# Side-chain changes in an antibody Fv against a Paenibacillus EIIB subunit

The site addressed on the PTS transporter subunit EIIB of Paenibacillus posed a problem of mixed charge. Acidic and basic side chains lay close together on its helices and loops, with few nonpolar groups among them, so a charge that suited one residue risked repelling its neighbor. All structures and binding effects described here were computed, and none was measured.

Target sequence: MNYDQLAKEILSRVGGIENVTSVVHCVTRLRFQLKDEGLAKTEELKNLSGVITVMQSGGQYQVVVGNEVPDVHKAITKIRKWSSDDEETLIPMTKKHPKETSSIVLLI

Starting antibody: VH: EVQLVESGGGLIQPGGSLRLSCAASGLDVELYHMHWVRQAPGKGLEWVSVLTLAGSTYYADSVKGRFTISRNNSKNTLYLQMNSLRAEDTAIYYCARLHGPGTASWGQGTLVTVSS VL: DIQMTQSPSSVSASVGDRVTITCRASQGISTYLAWYQQKPGKAPQLLIYAASRLGSGVPPRFSGSGSGTDFTLTITSLQPEDFASYYCQQNAGLSGYTFGGGTKVEIK

In silico complex, binder last:
């Protein structure tokens, strides 16, 4: 399976790019912060080829992919970086109003 | 700020074909699940098709095999190719982005009339 | 396909009334349900997503509840601009994104 395609399949089932606040990885897992975990299609993710399982704990949405997770995470960040200039969906959050610009949302 | 503008509707005879377009601005069609939804005159909403962010396509049973959803990313445009049209396909066709936290986007629709 | 049975098909009400609309899914859909409002000649507008979350800019007199198979949209104090048609839509699925049959809310 190519990692770019798996990255897209995962993003489409965590509620899309606009639902992801951040994503990091550990040895075997992608660790998402999502705006609304209720938009994630957990059972579809669990049945997706290349995904071992999904766990939700402490406000973190974890997708277990196994030893290839670094390559999958890299593919995800190519998509997010590629789309980051639109970011947040509609308006730039760079109005110098620090309340929400604390950071990056787009890392989404 | 998101705009979805459908075009390509018109009057066609049964058995004919039409291609609908949905030109998008304010969002990139390749980064979202994009839908076609139709509404026959005086009737309710009927989901027609989706093209997912990952490139998968799904169709309502009533159109499966006759309709094809696609996109052109460089033109930021979604399409619906409609073949073997029937009178019951007569409807306003909407292009929509239905999934997002707190928002959805719909076009104004384009009318397709299938009549001899 | 998951079937969505929406009731009533129409309701006559006065400004200030409480209106309740129900939607039943033919199988469990968790909270993967949205509600849309449509005024004549216009495209639908999102009211509720994830069964109970208010769409952006939607007045708080609208609320949604339910999970599994039974869902409710409530308008707690009907306003003149609320006379419209309302549709539920499930988005759980592999097989489609089916709508309920709609409810027309009319002025008494």
């Amino acid at each position: 399976m190519n990692y770019d395609q798996l990255a897209k399949e995962i993003l489409s089932r965590v509620g899309g790019i606009e639902n992801v606040t951040s994503v990091v990885h550990c040895v075997t897992r992608l660790r998402f912060q999502l705006k609304d975990e209720g938009l994630a299609k957990t059972e579809e993710l669990k049945n997706l080829s290349g995904v071992i399982t999904v766990m939700q704990s402490g406000g973190q949405y974890q997708v277990v992919v196994g030893n290839e997770v670094p390559d999958v995470h890299k593919a995800i960040t190519k998509i997010r970086k590629w789309s980051s200039d639109d970011e947040e969906t509609l308006i730039p959050m760079t109005k110098k109003h620090p309340k929400e610009t604390s950071s990056i949302v787009l890392l989404i | 700020e998101v705009q979805l503008v459908e075009s390509g509707g018109g009057l066609i005879q049964p058995g004919g074909s039409l291609r609908l377009s949905c030109a998008a601005s304010g969002l990139d069609v390749e980064l979202y699940h994009m839908h076609w939804v139709r509404q026959a005159p005086g009737k309710g909403l009927e989901w027609v098709s989706v093209l997912t962010l990952a490139g998968s396509t799904y169709y309502a049973d009533s159109v499966k095999g006759r309709f094809t959803i696609s996109r052109n990313n460089s033109k930021n445009t979604l399409y619906l190719q409609m073949n073997s049209l029937r009178a019951e396909d007569t409807a306003i066709y909407y292009c929509a982005r239905l999934h997002g936290p707190g928002t959805a986007s719909w076009g104004q629709g384009t009318l397709v009339t299938v009549s001899s | 396909d998951i079937q969505m049975t929406q009731s009533p098909s129409s309701v006559s009400a006065s400004v200030g009334d409480r209106v309740t609309i129900t939607c039943r899914a033919s199988q469990g859909i968790s909270t993967y349900l949205a509600w849309y409002q449509q005024k004549p000649g216009k495209a639908p507008q999102l009211l509720i997503y994830a069964a109970s979350r208010l769409g952006s800019g939607v007045p708080p007199r609208f609320s949604g509840s339910g999970s599994g198979t039974d869902f409710t949209l409530t308008i707690t104090s009907l306003q003149p601009e609320d006379f419209a048609s309302y549709y539920c839509q499930q988005n759980a699925g592999l097989s489609g994104y089916t709508f309920g049959g709609g409810t027309k809310v009319e002025i008494k």

Residues were numbered sequentially along each chain, without an antibody numbering scheme. Antibody residues are labeled heavy-chain or light-chain, and all others belong to the target. Each mutant was compared with the template, the best design up to that point.

## 1. Heavy-chain S56→R

Heavy-chain S56, in CDR-H2, only grazed E9 on a target helix. The change to arginine was predicted to stabilize the complex, and the mutant became the template. The new side chain packed against E9 and formed a salt bridge with it, while light-chain L94 gained a backbone hydrogen bond to E44. Arginine's reach and charge probably outweighed its proximity to the similarly charged R13.

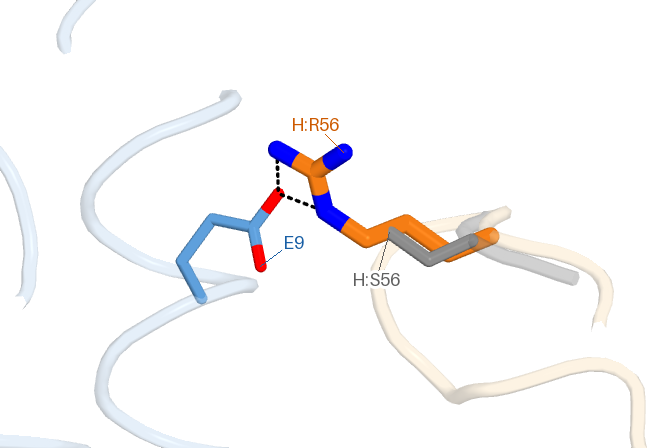
Heavy-chain S56→R beside E9, with the old side chain in gray, the new one in orange and target residues in blue. Here and below, any dashes link polar atoms that lie close in one sampled model; the discussion ignores those that don't recur across predictions.

## 2. Light-chain Y32→R

In CDR-L1, light-chain Y32 packed against A40 and K41 and hydrogen-bonded to the backbone of A40 and T42. This mutant ranked worse and was set aside. Arginine kept the A40 hydrogen bond and the K41 packing but lost the other contacts, although light-chain L94 now touched K41. In this setting, the aromatic ring seemed to fit the target loop better.

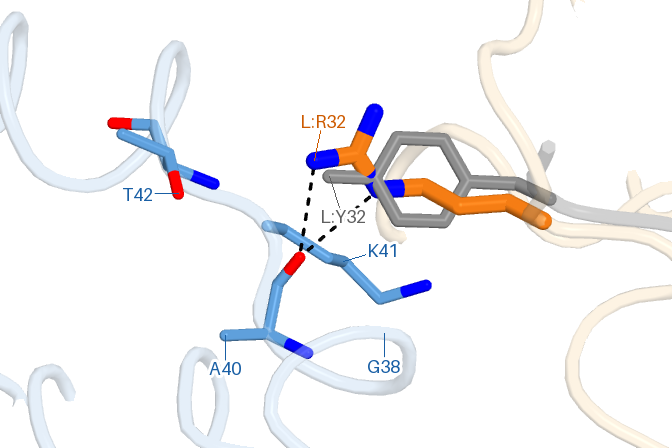
Light-chain Y32→R with G38, A40, K41 and T42.

## 3. Heavy-chain R56→K with light-chain Y32→W and R53→W

Heavy-chain R56 formed a salt bridge with E9, light-chain Y32 lay against A40 and K41, and light-chain R53, in CDR-L2, paired with D36. Together, the changes were predicted to diminish binding greatly and were dropped. No reliable bound arrangement emerged. Lost charge pairing at D36 or crowding by the tryptophans could have contributed, but no single change could be blamed.

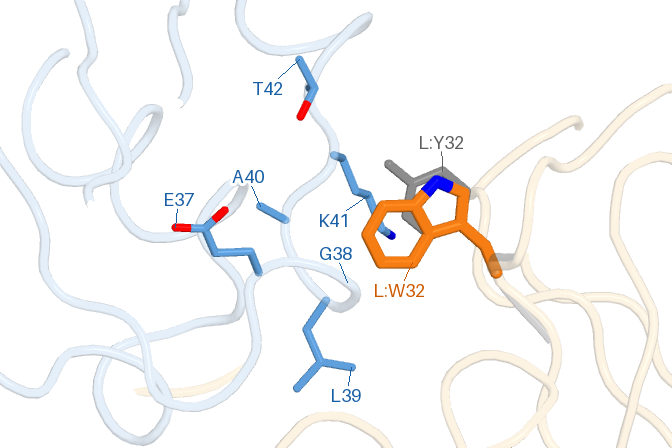
Light-chain Y32→W, laid onto the template's pose, with target residues E37 through T42.

## 4. Heavy-chain L27→Y and H33→T with light-chain Y49→W

In CDR-H1, heavy-chain L27 had no persistent target contact, whereas heavy-chain H33 packed against S12 and hydrogen-bonded to its backbone. Light-chain Y49, a framework residue, touched D36 and L39 and hydrogen-bonded to D36. The mutant was predicted to bind more weakly, so the template stood.

Neither new heavy-chain residue engaged the target steadily, and the tryptophan kept the packing without the hydrogen bond. The salt bridge from heavy-chain R97 to E18 also disappeared. These polar losses plausibly explained the decline, though their shares were unresolved.

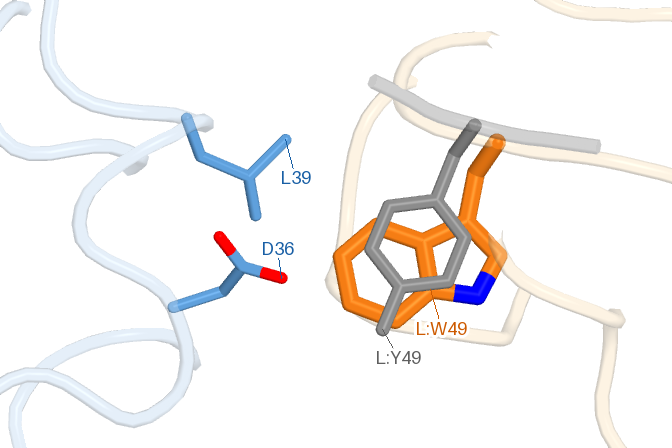
Light-chain Y49→W beside D36 and L39.

## 5. Light-chain R53→K

Light-chain R53 packed against D36, on a target loop, and formed a salt bridge with it. With lysine there, the design ranked about the same, and arginine was retained. Lysine still touched D36 but made no salt bridge, and the hydrogen bond from light-chain L94 to E44 was lost. Neither interaction appeared decisive in this template.

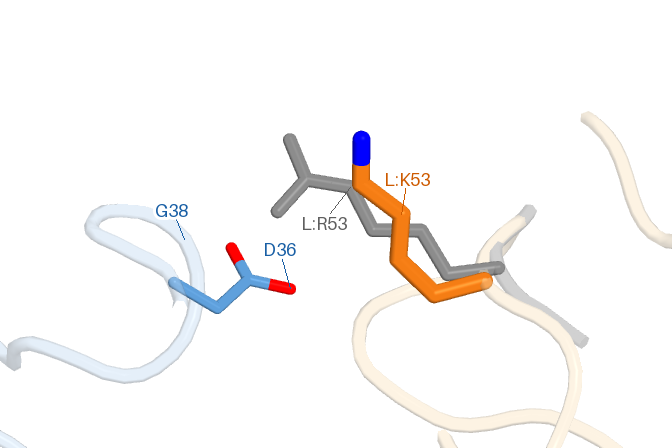
Light-chain R53→K with D36 and G38.

## 6. Light-chain G93→P

Light-chain G93, in CDR-L3, made a backbone hydrogen bond to K41. Proline was predicted to destabilize the complex and was not kept. It packed against K41 and E44, but the hydrogen bond was gone. Proline lacks an amide hydrogen and restricts backbone angles, which may have been costly with these neighbors in the loop.

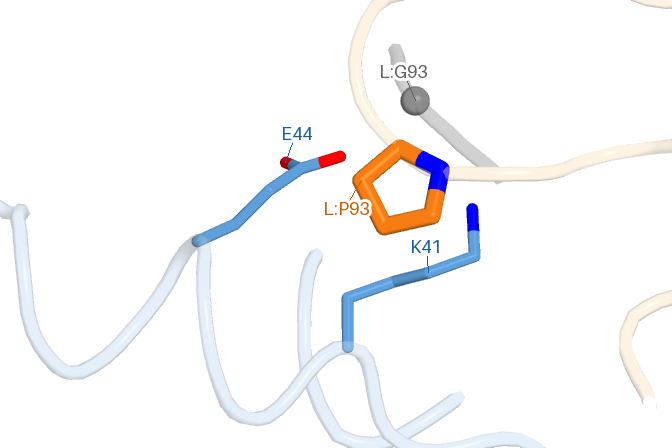
Light-chain G93→P beside K41 and E44.

## 7. Light-chain A92→R

The adjacent light-chain A92 made only glancing contact with K41 and E44. Arginine was predicted to boost binding and joined heavy-chain R56 in the template. The new residue made a backbone hydrogen bond to K41, while light-chain G93 no longer contacted the target steadily. No new salt bridge appeared, so the benefit may have come from a shift of the loop.

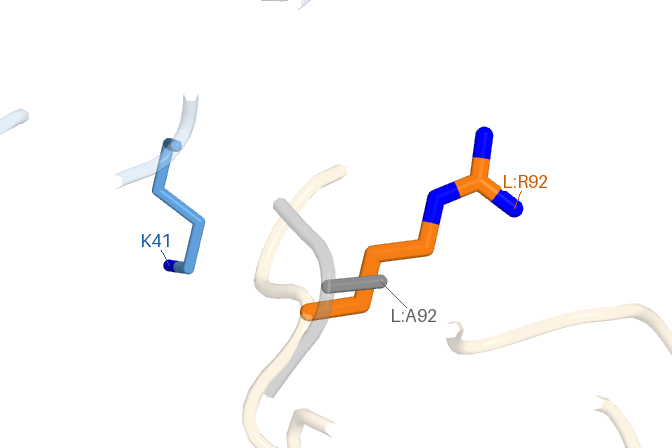
Light-chain A92→R beside K41.

## 8. Light-chain Y32→R

In the updated template, light-chain Y32 still packed against A40 and K41 and hydrogen-bonded to the A40 backbone. The arginine mutant was predicted to bind far more weakly and was discarded. It could not be placed on the target with confidence. Gathering light-chain R32 and R92 around K41 may have concentrated too much positive charge.

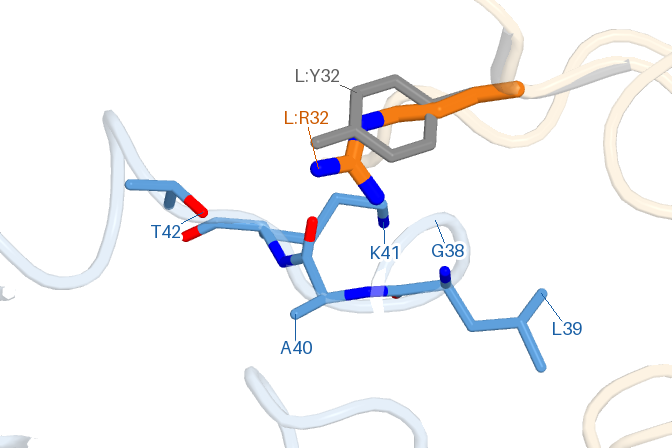
Light-chain Y32→R, laid onto the template's pose, with target residues G38 through T42.

## 9. Light-chain G93→P

Light-chain G93 now had no lasting contact with the target. The proline mutant ranked far worse, yielded no dependable pose and was not carried forward. Loss of a direct contact could not explain this. Glycine's flexibility may instead have let the neighboring light-chain R92 settle against K41.

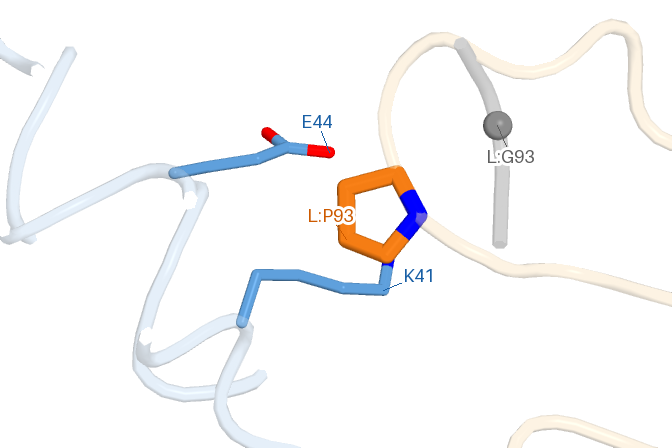
Light-chain G93→P, laid onto the template's pose, with K41 and E44.

## 10. Light-chain R53→K

Light-chain R53 remained packed against D36 and paired with its charge. Lysine left predicted binding essentially unchanged, and the template was kept. This time lysine preserved the salt bridge, with less packing. Taken with mutant 5, this suggested that either basic residue could serve.

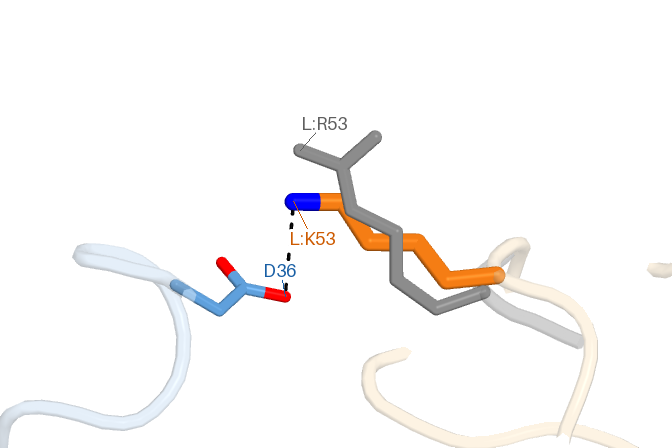
Light-chain R53→K beside D36.

## 11. Heavy-chain Y32→R

Heavy-chain Y32, in CDR-H1, packed against E18. The change was predicted neither to stabilize nor to destabilize the complex appreciably, so tyrosine stayed. Arginine exchanged the packing for a salt bridge to E18. Because heavy-chain R97 already paired with that glutamate, a second positive partner probably added little.

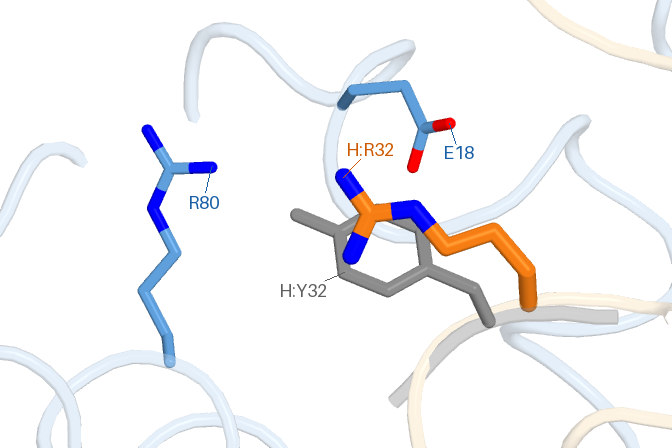
Heavy-chain Y32→R with E18 and R80.

## 12. Heavy-chain A54→Y

Heavy-chain A54, in CDR-H2, sat against K8 and E9 and made a backbone hydrogen bond to Q5. Tyrosine was predicted to destabilize the complex severely and was rejected. No trustworthy pose was obtained. With the antibody backbone so close to the helix, there was probably too little room for an aromatic ring.

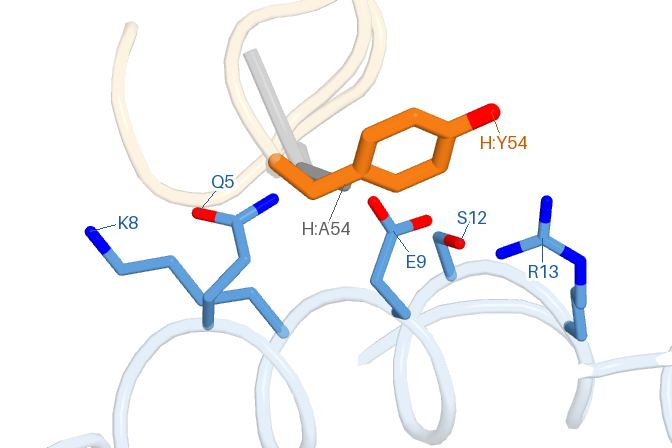
Heavy-chain A54→Y, laid onto the template's pose, with Q5, K8, E9, S12 and R13.

## 13. Light-chain Y32→R, R92→G and G93→P

Light-chain Y32 packed against A40 and K41 and hydrogen-bonded to the A40 backbone. Light-chain R92 made a backbone hydrogen bond to K41, and light-chain G93 had no steady contact. The combination was predicted to bind more tightly, and all three changes entered the template.

Light-chain R32 kept the A40 hydrogen bond and packed against L39 and K41, despite sharing the latter's charge. Light-chain G92 preserved the backbone hydrogen bond, and light-chain P93 brushed K41 and E44. Light-chain A50 gained packing against L39, while light-chain Y49 lost its packing against D36.

The arginine and proline had each ranked worse alone, whether light-chain position 92 held alanine or arginine. Glycine there may have supplied the room and flexibility that both needed, although it was not tested by itself.

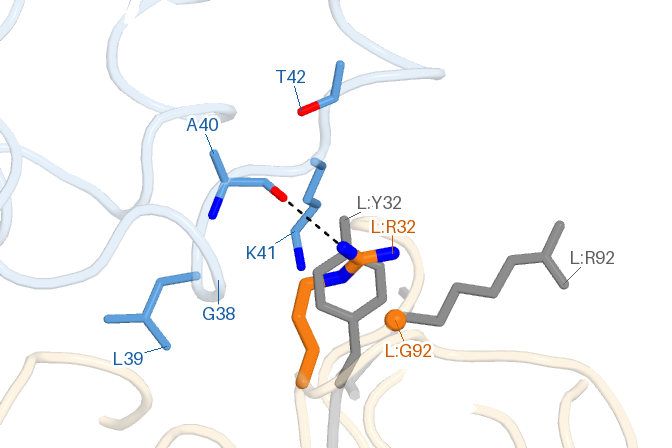
Light-chain Y32→R and R92→G with target residues G38 through T42.

## 14. Heavy-chain L31→H with light-chain P93→I and Y97→W

Heavy-chain L31, in CDR-H1, packed against I17. In CDR-L3, light-chain P93 lightly touched K41 and E44, and light-chain Y97 grazed K41. This mutant ranked far worse, and the template was unchanged. Its position on the target was uncertain. A more polar partner for I17 or a reshaped CDR-L3 could have been responsible, but the effects were not separated.

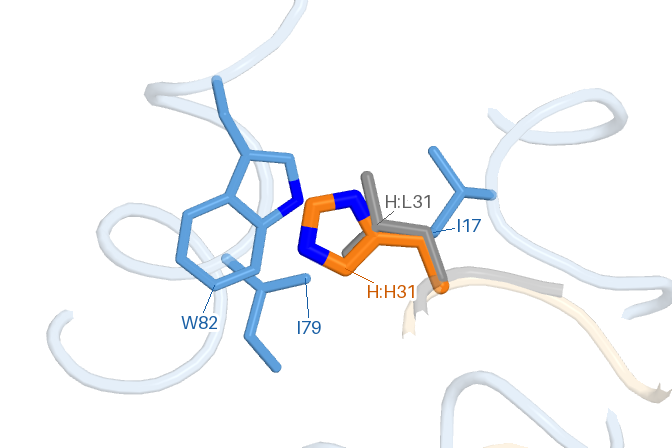
Heavy-chain L31→H, laid onto the template's pose, with I17, I79 and W82.

## 15. Light-chain G92→K

Light-chain G92 held K41 through a backbone hydrogen bond. Lysine was predicted to diminish binding sharply and was not adopted. No convincing complex was modeled. Arginine had been favorable here alongside light-chain Y32 and G93, so positive charge was not unsuitable in itself. Alongside light-chain R32 and P93, lysine probably crowded charge near K41 or removed needed flexibility.

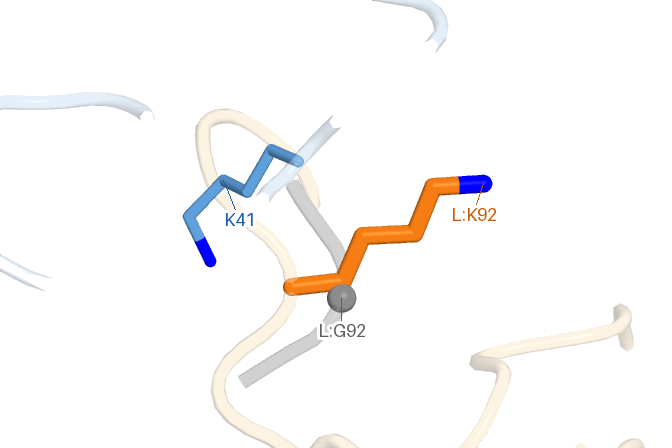
Light-chain G92→K, laid onto the template's pose, beside K41.

## The resulting design and the preferences of the site

Mutant 13 was the best design overall. It ranked far better than the starting antibody and had a confidently predicted interface. Its net changes were heavy-chain S56→R and light-chain Y32→R, A92→G and G93→P.

Final antibody: VH: EVQLVESGGGLIQPGGSLRLSCAASGLDVELYHMHWVRQAPGKGLEWVSVLTLAGRTYYADSVKGRFTISRNNSKNTLYLQMNSLRAEDTAIYYCARLHGPGTASWGQGTLVTVSS VL: DIQMTQSPSSVSASVGDRVTITCRASQGISTRLAWYQQKPGKAPQLLIYAASRLGSGVPPRFSGSGSGTDFTLTITSLQPEDFASYYCQQNGPLSGYTFGGGTKVEIK

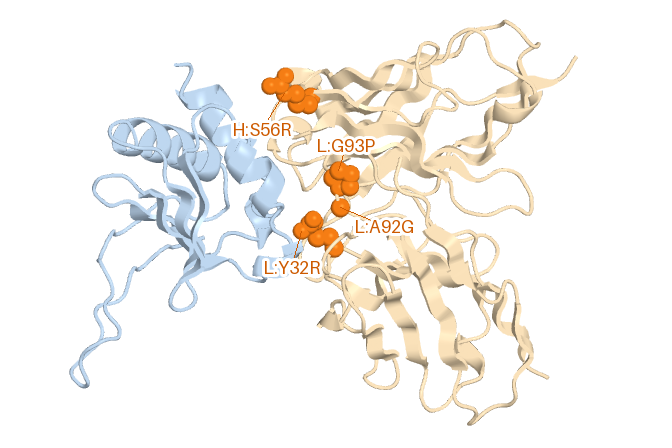
The final complex, with the target in pale blue, the antibody in pale orange and side chains differing from the start as orange spheres.

The predictions favored a basic partner for each of three acidic residues: heavy-chain R56 for E9, heavy-chain R97 for E18, and arginine or lysine at light-chain position 53 for D36. A second arginine at E18 offered no predicted advantage. Against the helix bearing Q5, K8 and E9, they favored a small residue at heavy-chain position 54 over a bulky ring.

The modeled interface also rested on heavy-chain H33 hydrogen-bonding to the S12 backbone and on nonpolar packing: heavy-chain L31 at I17, heavy-chain L53 along K8, L11 and S12, and heavy-chain P101 across E18, N19, K35 and L39. None of these was changed alone.

Around A40 and K41, the predictions favored hydrogen bonds involving backbone atoms, supplied by light-chain R32, N91 and G92, with light-chain L94 bonding to E44. Light-chain R32 and P93 were favored only as a set with light-chain G92. The predictions argued against introducing either alone, and against placing basic side chains at both light-chain positions 32 and 92, close to K41.